# Minibinder substitutions against a NifU N-terminal domain-containing protein

The target is the NIF system FeS cluster assembly NifU N-terminal domain-containing protein from Pseudomonadota.

Target sequence: MNQRDAFYDNTHVMKDSRMSDGFTVEQTSKSNGMWLKLFSRLDPEGRTEVHYHVHGCPHLIAITSMAIRDTQKKSIQELETLDIKKYAKIIDLPKNKKRPSFFVGRCFKRMYKAFQEGLILWNFQLQIMRSKDLKQIF

Starting binder: QELSPSERNQAVARRIAKRILKDDDDDDDDDAGDEHVRISFFFSAETLRAAGLPVAAAPPYSFYYYRN

A model of the two together, with the target as the first chain:
């Protein structure tokens, strides 16, 4: 995705807020006008699926959009190396406007930790989902 | 003191939230302490039983945590 597309990409915006076996991380900074909500789960193959709602300046929206795209269909371990600062560089975030980058970084780090904390429960859920897929084959 | 299944689930969720936020060595960001974080877990009864956690009658299991 090029720099301009990041400001307008809404591919992974959450369109139906109903959740089953997953978690959300919602983060708000009222004084800075920033709000981000991540809707996270694992698919039957144990890969991440992440959707979001965001409110704030165009820089916040663009950084979030780029980060979200890179969190799809990953292992939980692959989320640890997500580097939000690279997205800030791609959109030429002004040096004196680092708050959107830090805000997104905290939210995605919290999401990674939430995946880790639920690992035992997610692993069992994956076994249940894979059993359903096998029944569909036979 | 005995806790209801719902209270036990909330206690588990609060411990998880504290670990998620515990070592938050964020970059220097002066939000003036107004950042609010809510983490909500949605678990089926089947998943909770398999994990040995108390089953509550009403999902979702969520909690509110103020950061700073």
């Amino acid at each position: 995705m090029n720099q301009r597309d990041a400001f307008y990409d809404n591919t992974h915006v959450m369109k139906d807020s109903r959740m089953s076996d997953g978690f959300t991380v919602e983060q708000t900074s009222k004084s800075n006008g920033m709000w981000l909500k991540l809707f996270s789960r694992l698919d039957p193959e144990g890969r991440t699926e992440v959707h979001y709602h965001v409110h704030g300046c165009p820089h916040l929206i663009a950084i979030t959009s780029m980060a979200i795209r890179d969190t799809q269909k990953k292992s939980i371990q692959e989320l640890e190396t997500l580097d939000i600062k690279k997205y800030a560089k791609i959109i030429d975030l002004p040096k004196n406007k680092k708050r959107p980058s830090f805000f997104v970084g905290r939210c995605f780090k919290r999401m990674y930790k939430a995946f880790q904390e639920g690992l035992i429960l997610w692993n069992f859920q994956l076994q249940i989902m894979r059993s359903k897929d096998l029944k569909q084959i036979f | 003191q005995e806790l209801s299944p719902s209270e036990r689930n909330q206690a588990v969720a609060r411990r998880i939230a504290k670990r998620i936020l515990k070592d938050d060595d964020d970059d220097d960001d002066d939000d003036a302490g107004d950042e609010h974080v809510r983490i909500s877990f949605f678990f089926s009864a089947e998943t909770l039983r398999a994990a040995g956690l108390p089953v509550a009658a009403a999902p979702p299991y969520s909690f509110y945590y103020y950061r700073n």

All structures and outcomes here are computed predictions, untested by experiment.

## H36R + V37I + S40T

With these substitutions in the binder's first strand, predicted affinity stays about level with the starting design, which remains the parent. Positions 36 and 40 still pair with the target's T28 and T24 through backbone hydrogen bonds, which many side chains allow. I37 lies against the target's R110 as valine did, while R36 brings a positive charge near the target's K30.

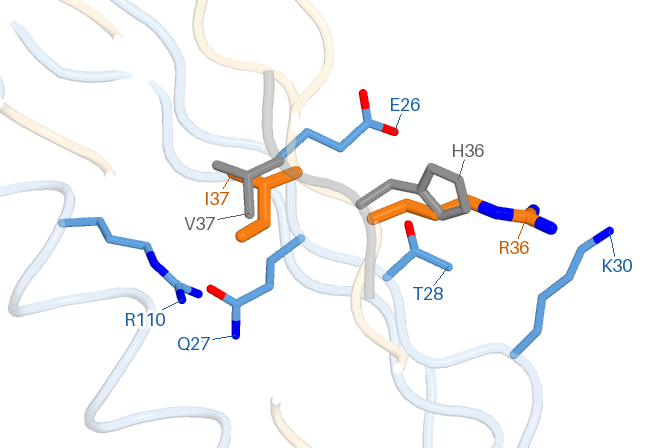
H36R and V37I near target T28, K30 and R110, with old side chains in gray, new ones in orange and target residues in blue. Throughout, dashed lines are the polar contacts of just the one model drawn; a bond that most other predictions lack is treated as absent in the text.

## D30S + R38H + F43W

The predicted effect is neutral, and the parent stays. On the binder's first strand, W43 keeps the phenylalanine's contacts with the target's L121 and W122, and its larger ring also reaches G118. H38 preserves the backbone pairing with the target's E26. Loop position 30 has no lasting contact as either aspartate or serine.

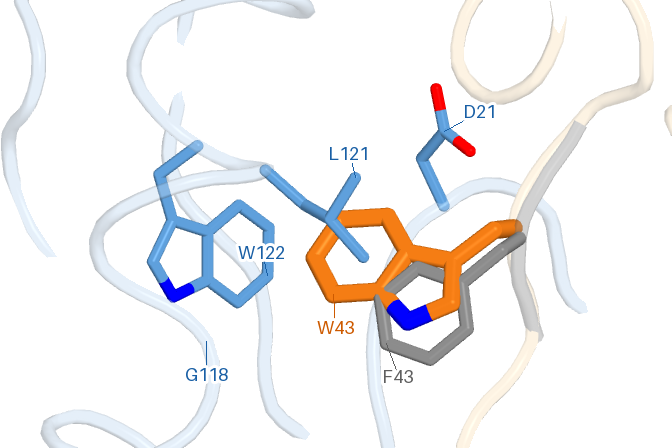
F43W with target G118, L121 and W122.

## D24E + D30E + Y65F

The modelled interface is about as good as the parent's, so nothing is carried forward. In the binder's acidic loop, E24 forms the same salt bridge to the target's R110 as the shorter aspartate. Neither position 30 nor position 65, on the second strand, engages the target before or after.

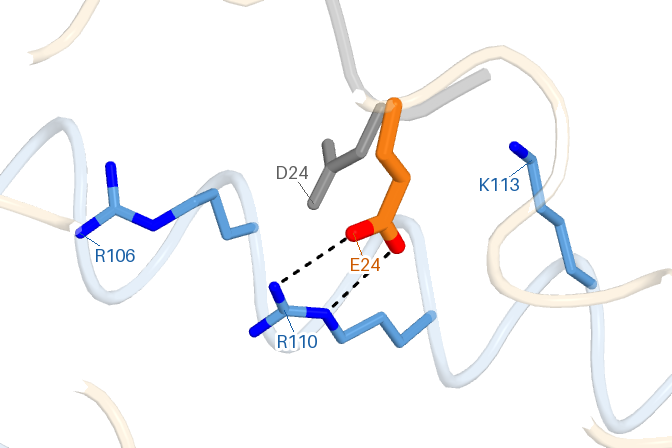
D24E with target R106, R110 and K113.

## D30S + R67K

Predicted affinity hardly moves, and the parent is retained. R67, on the binder's second strand, sits near the target's R110, whereas K67 stays clear of the target. Removing this like-charge approach brings no evident benefit, which suggests it costs little. S30 again makes no persistent contact.

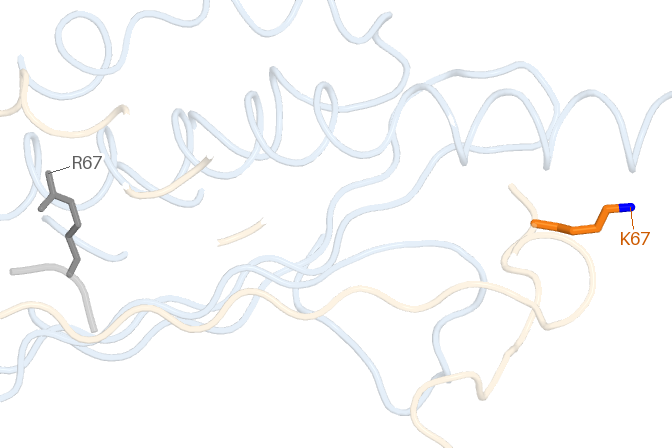
R67K, with the old binder laid onto the new pose and no target residue near enough to draw.

## E35R + R67Q

This pair has little predicted effect and is not kept. E35, just before the binder's first strand, forms salt bridges with the target's R106 and R110; R35 instead puts a positive charge beside both. New salt bridges from binder D30 to target R99 and binder R38 to target E26 may compensate. So might Q67, which removes the other positive charge near R110.

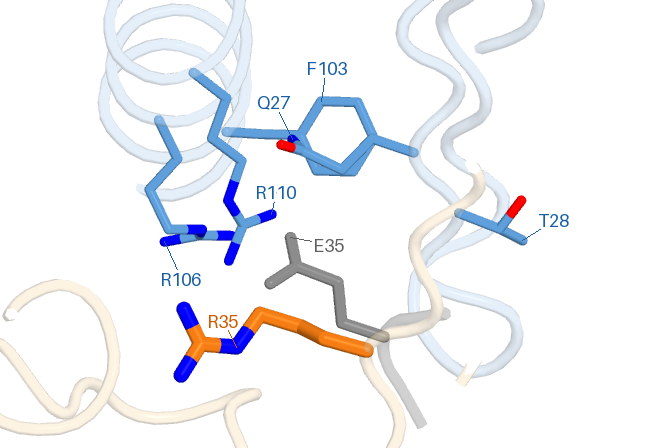
E35R with target Q27, R106 and R110.

## F43V + L53N

The modelled interface neither improves nor deteriorates appreciably, leaving the parent in place. The smaller V43 still meets the target's W122 but loses L121. In a binder loop, the polar N53 also leaves L121 and rests against the target's M129. A large ring at binder position 43 therefore seems dispensable here.

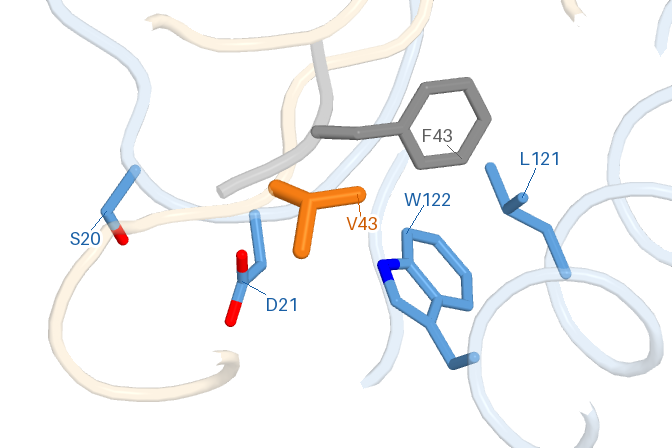
F43V with target L121 and W122.

## D29L + H36Q + S40N

Predicted affinity is essentially unchanged, and the parent stands. Binder D29 forms salt bridges with the target's R99 and R106 and lies against F102, whereas the uncharged L29 only grazes R106. Neighbouring binder D28 picks up contacts with F102 and R106, so the acidic loop may be able to swap partners. Q36 and N40 maintain the strand pairing.

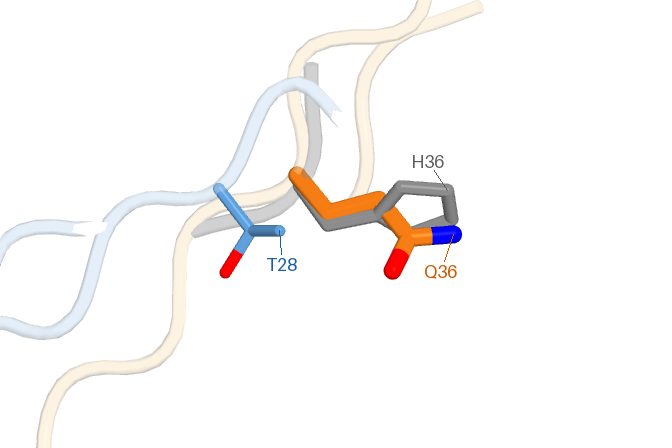
H36Q beside target T28.

## D30Y + F41M

The design comes out level with the parent in predicted affinity and is set aside. Binder Y30 reaches the target where aspartate did not, leaning on R106 and hydrogen bonding to R110, but binder D29 loses its salt bridge to R106. On the first strand, the flexible, nonpolar M41 takes over the phenylalanine's contacts with the target's F23 and A114.

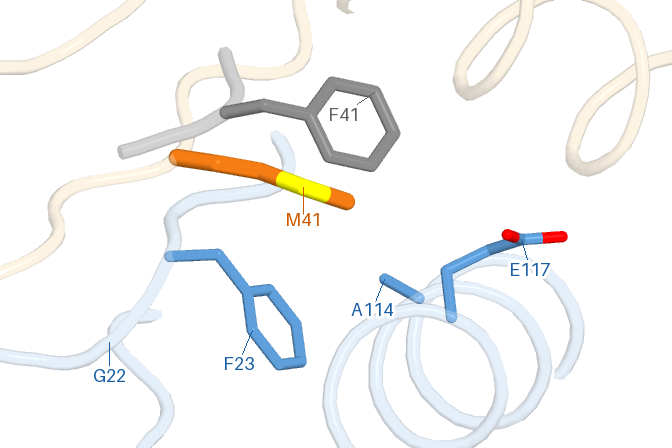
F41M with target F23 and A114.

## D27E + F43Y

There is no clear predicted effect, so the parent is unchanged. Binder E27 gives up the aspartate's contact with the target's F102, which binder D28 now touches, again suggesting an adaptable loop. Y43, with its added hydroxyl, stays against the target's W122 but no longer meets L121.

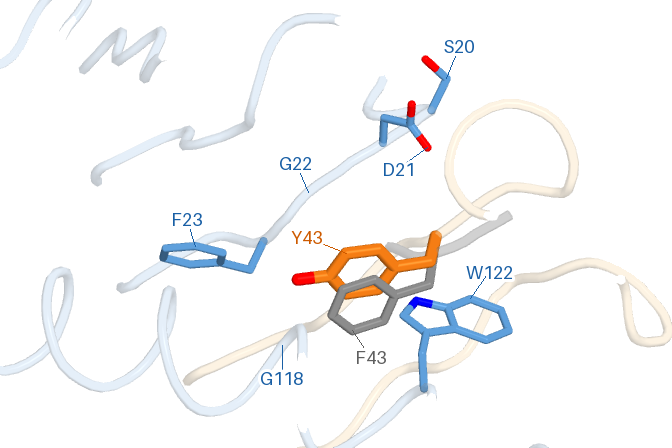
F43Y near target G118 and W122, with the old binder laid onto the new pose.

## I16M + H36R + A58P

Predicted affinity rises, and this design becomes the parent. M16, in the binder's first helix, lies against the target's E117 as isoleucine did, and R36 keeps the backbone pairing with the target's T28. P58 is off the interface, though proline could stiffen its loop. A salt bridge appears between binder E46 and target K132, but it also formed in the neutral design containing F43W. The contacts do not explain the gain or assign it to one substitution.

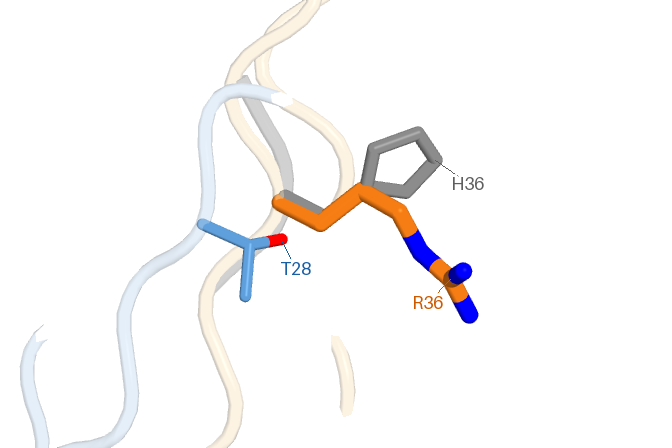
H36R beside target T28.

## I20V + V37I + S40T

The modelled interface improves, and all three substitutions pass into the new parent. In the binder's first helix, the shorter V20 keeps the target's R110, K113 and A114 but lets go of E117. I37 and T40 preserve their predecessors' contacts. Elsewhere, binder M16 gains target L121 and binder E35 gains target F103.

A smaller residue at 20 may let the helix settle more snugly. V37I and S40T were part of a neutral design earlier, which points toward I20V, but the background differs and it is not tested alone.

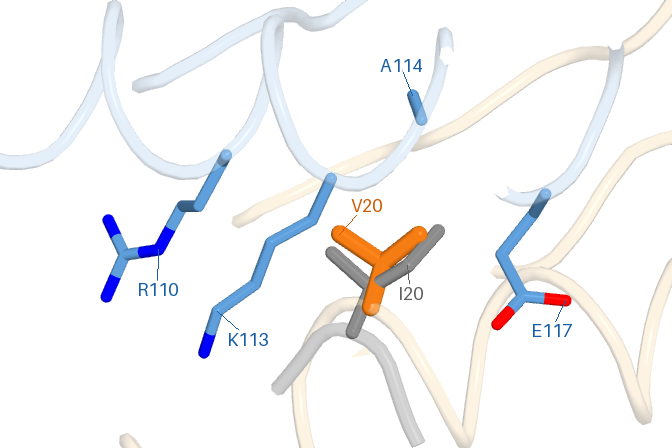
I20V with target R110, K113, A114 and E117.

## L21Q + D34N

The predicted effect is negative, and the parent is kept. L21, in the binder's first helix, rests against the target's R110; Q21 trades that packing for a hydrogen bond involving the backbone. In the loop, D34 hydrogen bonds to the target's S31, while N34 only brushes T28, S29 and S31. Either the lost nonpolar contact or the weaker hydrogen bond acceptor could be responsible.

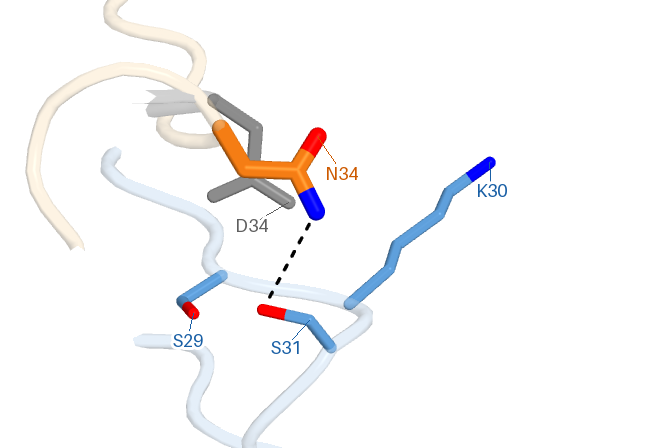
D34N with target S29, K30 and S31.

## R19N + T47L + L53V

Predicted affinity falls, so these substitutions are dropped. In the binder's first helix, N19 replaces a salt bridge to the target's E117 with a hydrogen bond. T47, in the second helix, hydrogen bonds to the target's D21 and Q125 and nestles against L121 and W122. L47 has no hydroxyl and holds none of these contacts, while V53 loses a marginal touch on L121. The lost polar contacts at 19 and 47 are plausible causes.

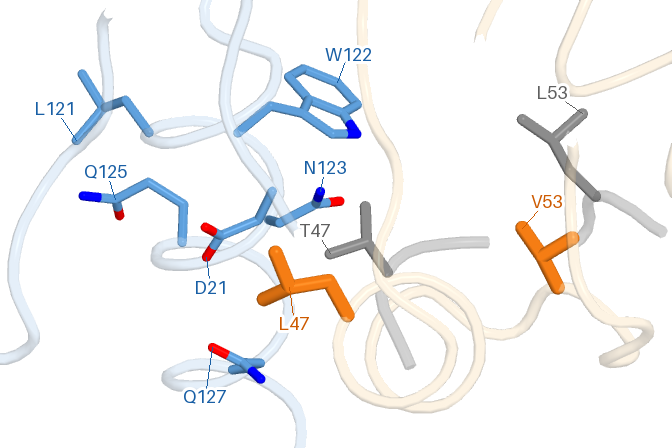
T47L and L53V near target D21, L121, W122 and Q125.

## V20I + D34G + R36P

The modelled interface deteriorates, and the parent stays. Binder I20 regains the target's E117, but G34 has no side chain to bond with the target's S31. P36 loses the backbone hydrogen bond to the target's T28, consistent with proline lacking an amide hydrogen. Nearby, binder E35 loses target F103 and its salt bridge to R110. The start of the strand probably loosens, although the reversal at 20 may contribute.

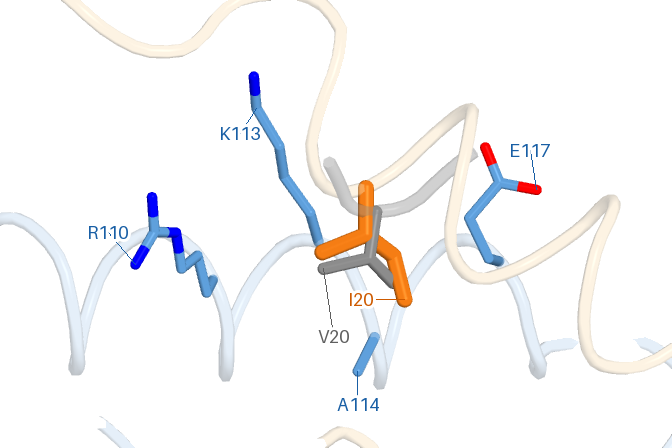
V20I with target R110, K113, A114 and E117.

## D23E + F41Y + A50G

Here predicted affinity falls, and the design is not adopted. Binder E23 still touches the target's K113 but loses the aspartate's salt bridge. Y41 keeps the target's F23 and A114 and adds a hydrogen bond to the A114 backbone. G50 lacks the methyl group that met the target's F124, and glycine may also weaken the binder's second helix. These losses may outweigh the new bond, or the hydroxyl may itself suit this nonpolar site poorly.

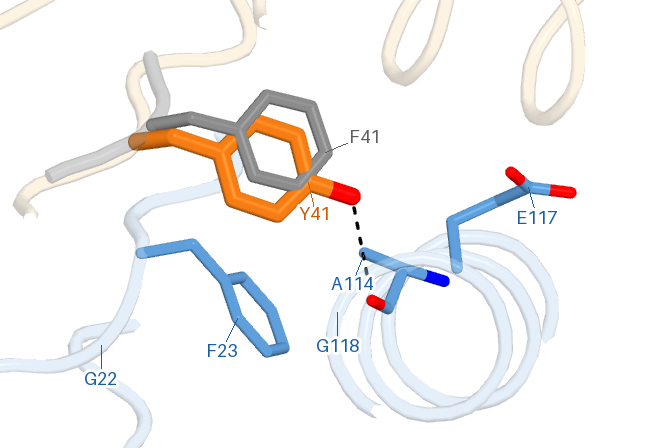
F41Y with target F23, A114 and E117.

## E35Q + R36A + F43L

The predicted effect is strongly negative, and the parent remains. Binder Q35 has a hydrogen bond to the target's R106 in place of salt bridges to R106 and R110 and contacts with Q27 and F103. A36 still pairs with the target's T28, and L43 still meets the target's L121. Farther along, binder S44 and T47 lose hydrogen bonds to target S20 and Q125.

Position 35 changes most visibly, yet the design containing E35R was neutral on the starting background. Loss of the acid alone is therefore an incomplete explanation for so large a drop.

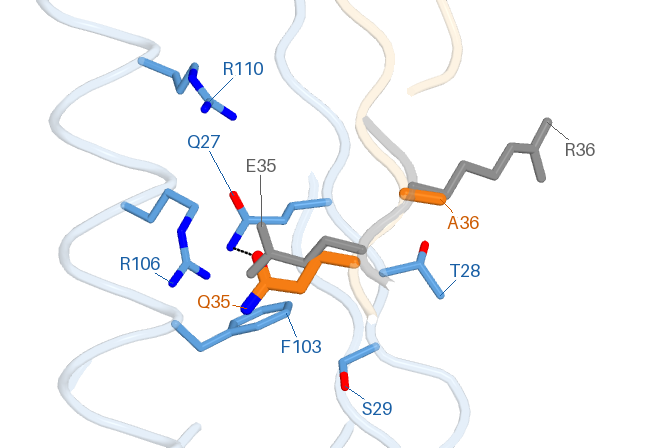
E35Q and R36A with target Q27, T28, F103, R106 and R110.

## E35L + F42W + A50V

The modelled interface deteriorates relative to the parent, which is retained. Binder L35 keeps the target's Q27 and F103 but cannot form salt bridges with R106 and R110. W42 reproduces the phenylalanine's contacts with the target's G22 and F23, and V50 extends from target F124 to I128. Binder S44 and T47 again lose their bonds to target S20 and Q125. This parent may depend more on E35 than the starting design did, though the bulkier residues could also be at fault.

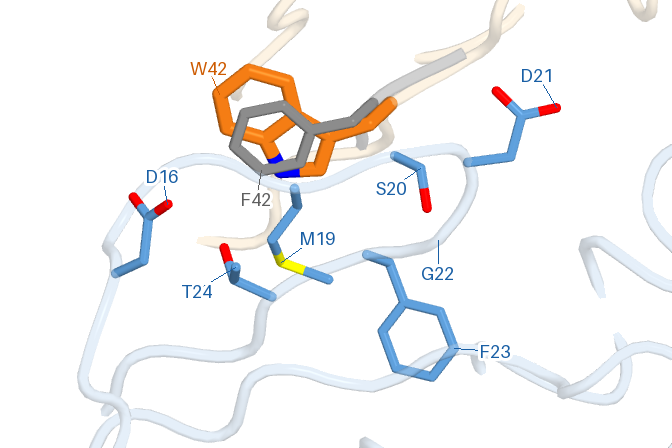
F42W with target M19, G22 and F23.

## D24E + A57G

Predicted affinity rises, and both substitutions are carried forward. Binder E24 keeps the salt bridge to the target's R110 while losing the aspartate's packing against it. G57, in a binder loop, is off the interface, as alanine was. Elsewhere, binder R36 now touches target K30 despite their like charges, and binder F42 gains target S20. D24E was part of a neutral design earlier, and the contacts offer no clear reason for this gain.

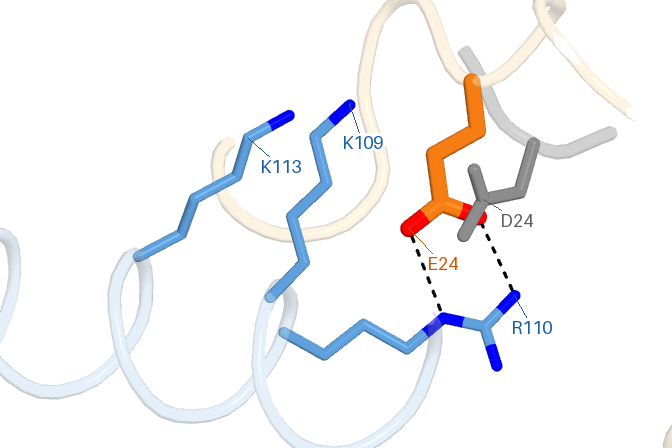
D24E with target K109, R110 and K113.

## Final design

The best design overall carries I16M + I20V + D24E + H36R + V37I + S40T + A57G + A58P. Its predicted affinity is far higher than the starting design's, and its interface is modelled with confidence.

Final binder: QELSPSERNQAVARRMAKRVLKDEDDDDDDDAGDERIRITFFFSAETLRAAGLPVAGPPPYSFYYYRN

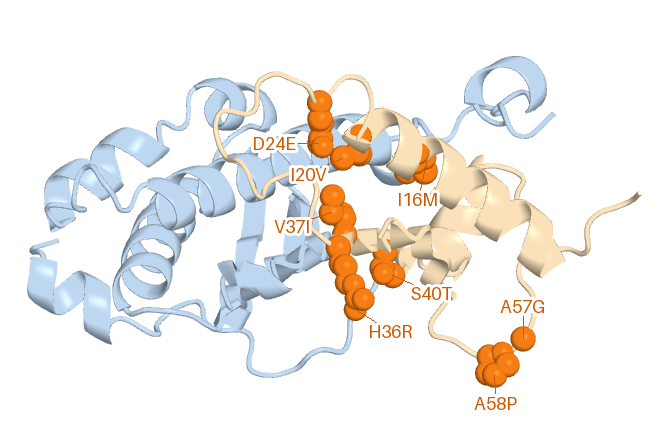
The final complex, with the target in pale blue, the binder in pale orange and side chains that differ from the start as orange spheres.

## What the target wants from a binder

The predictions favor a binder strand, positions 36 to 42, that pairs through its backbone with the target from T28 to D21. Several side chains fit at 36, 38 and 40, but proline at 36 breaks the pairing. Nonpolar residues suit the adjoining surface: binder I37 against target R110, F41 against F23 and A114, and F43 against L121, with some latitude in size at 43.

In the binder's first helix, the favored set is M16 and R19 at the target's E117, a compact V20 against R110, K113 and A114, and a nonpolar L21 against R110. An acidic loop complements the target's R99, R106 and R110, notably through binder E24 and E35, while positions 27, 29 and 30 appear forgiving. Hydrogen bonds from binder D34 to target S31, and from binder S44 and T47 to target D21, secure the two ends of the strand.

Because substitutions come in groups, the cautions are inferences. The predictions favor keeping the acid at 34 and, in the later designs, at 35, along with the charge at 19 and the hydroxyl at 47. They also favor avoiding glutamine at 21, tyrosine at 41 and glycine at 50, each seen only in a design with lower predicted affinity.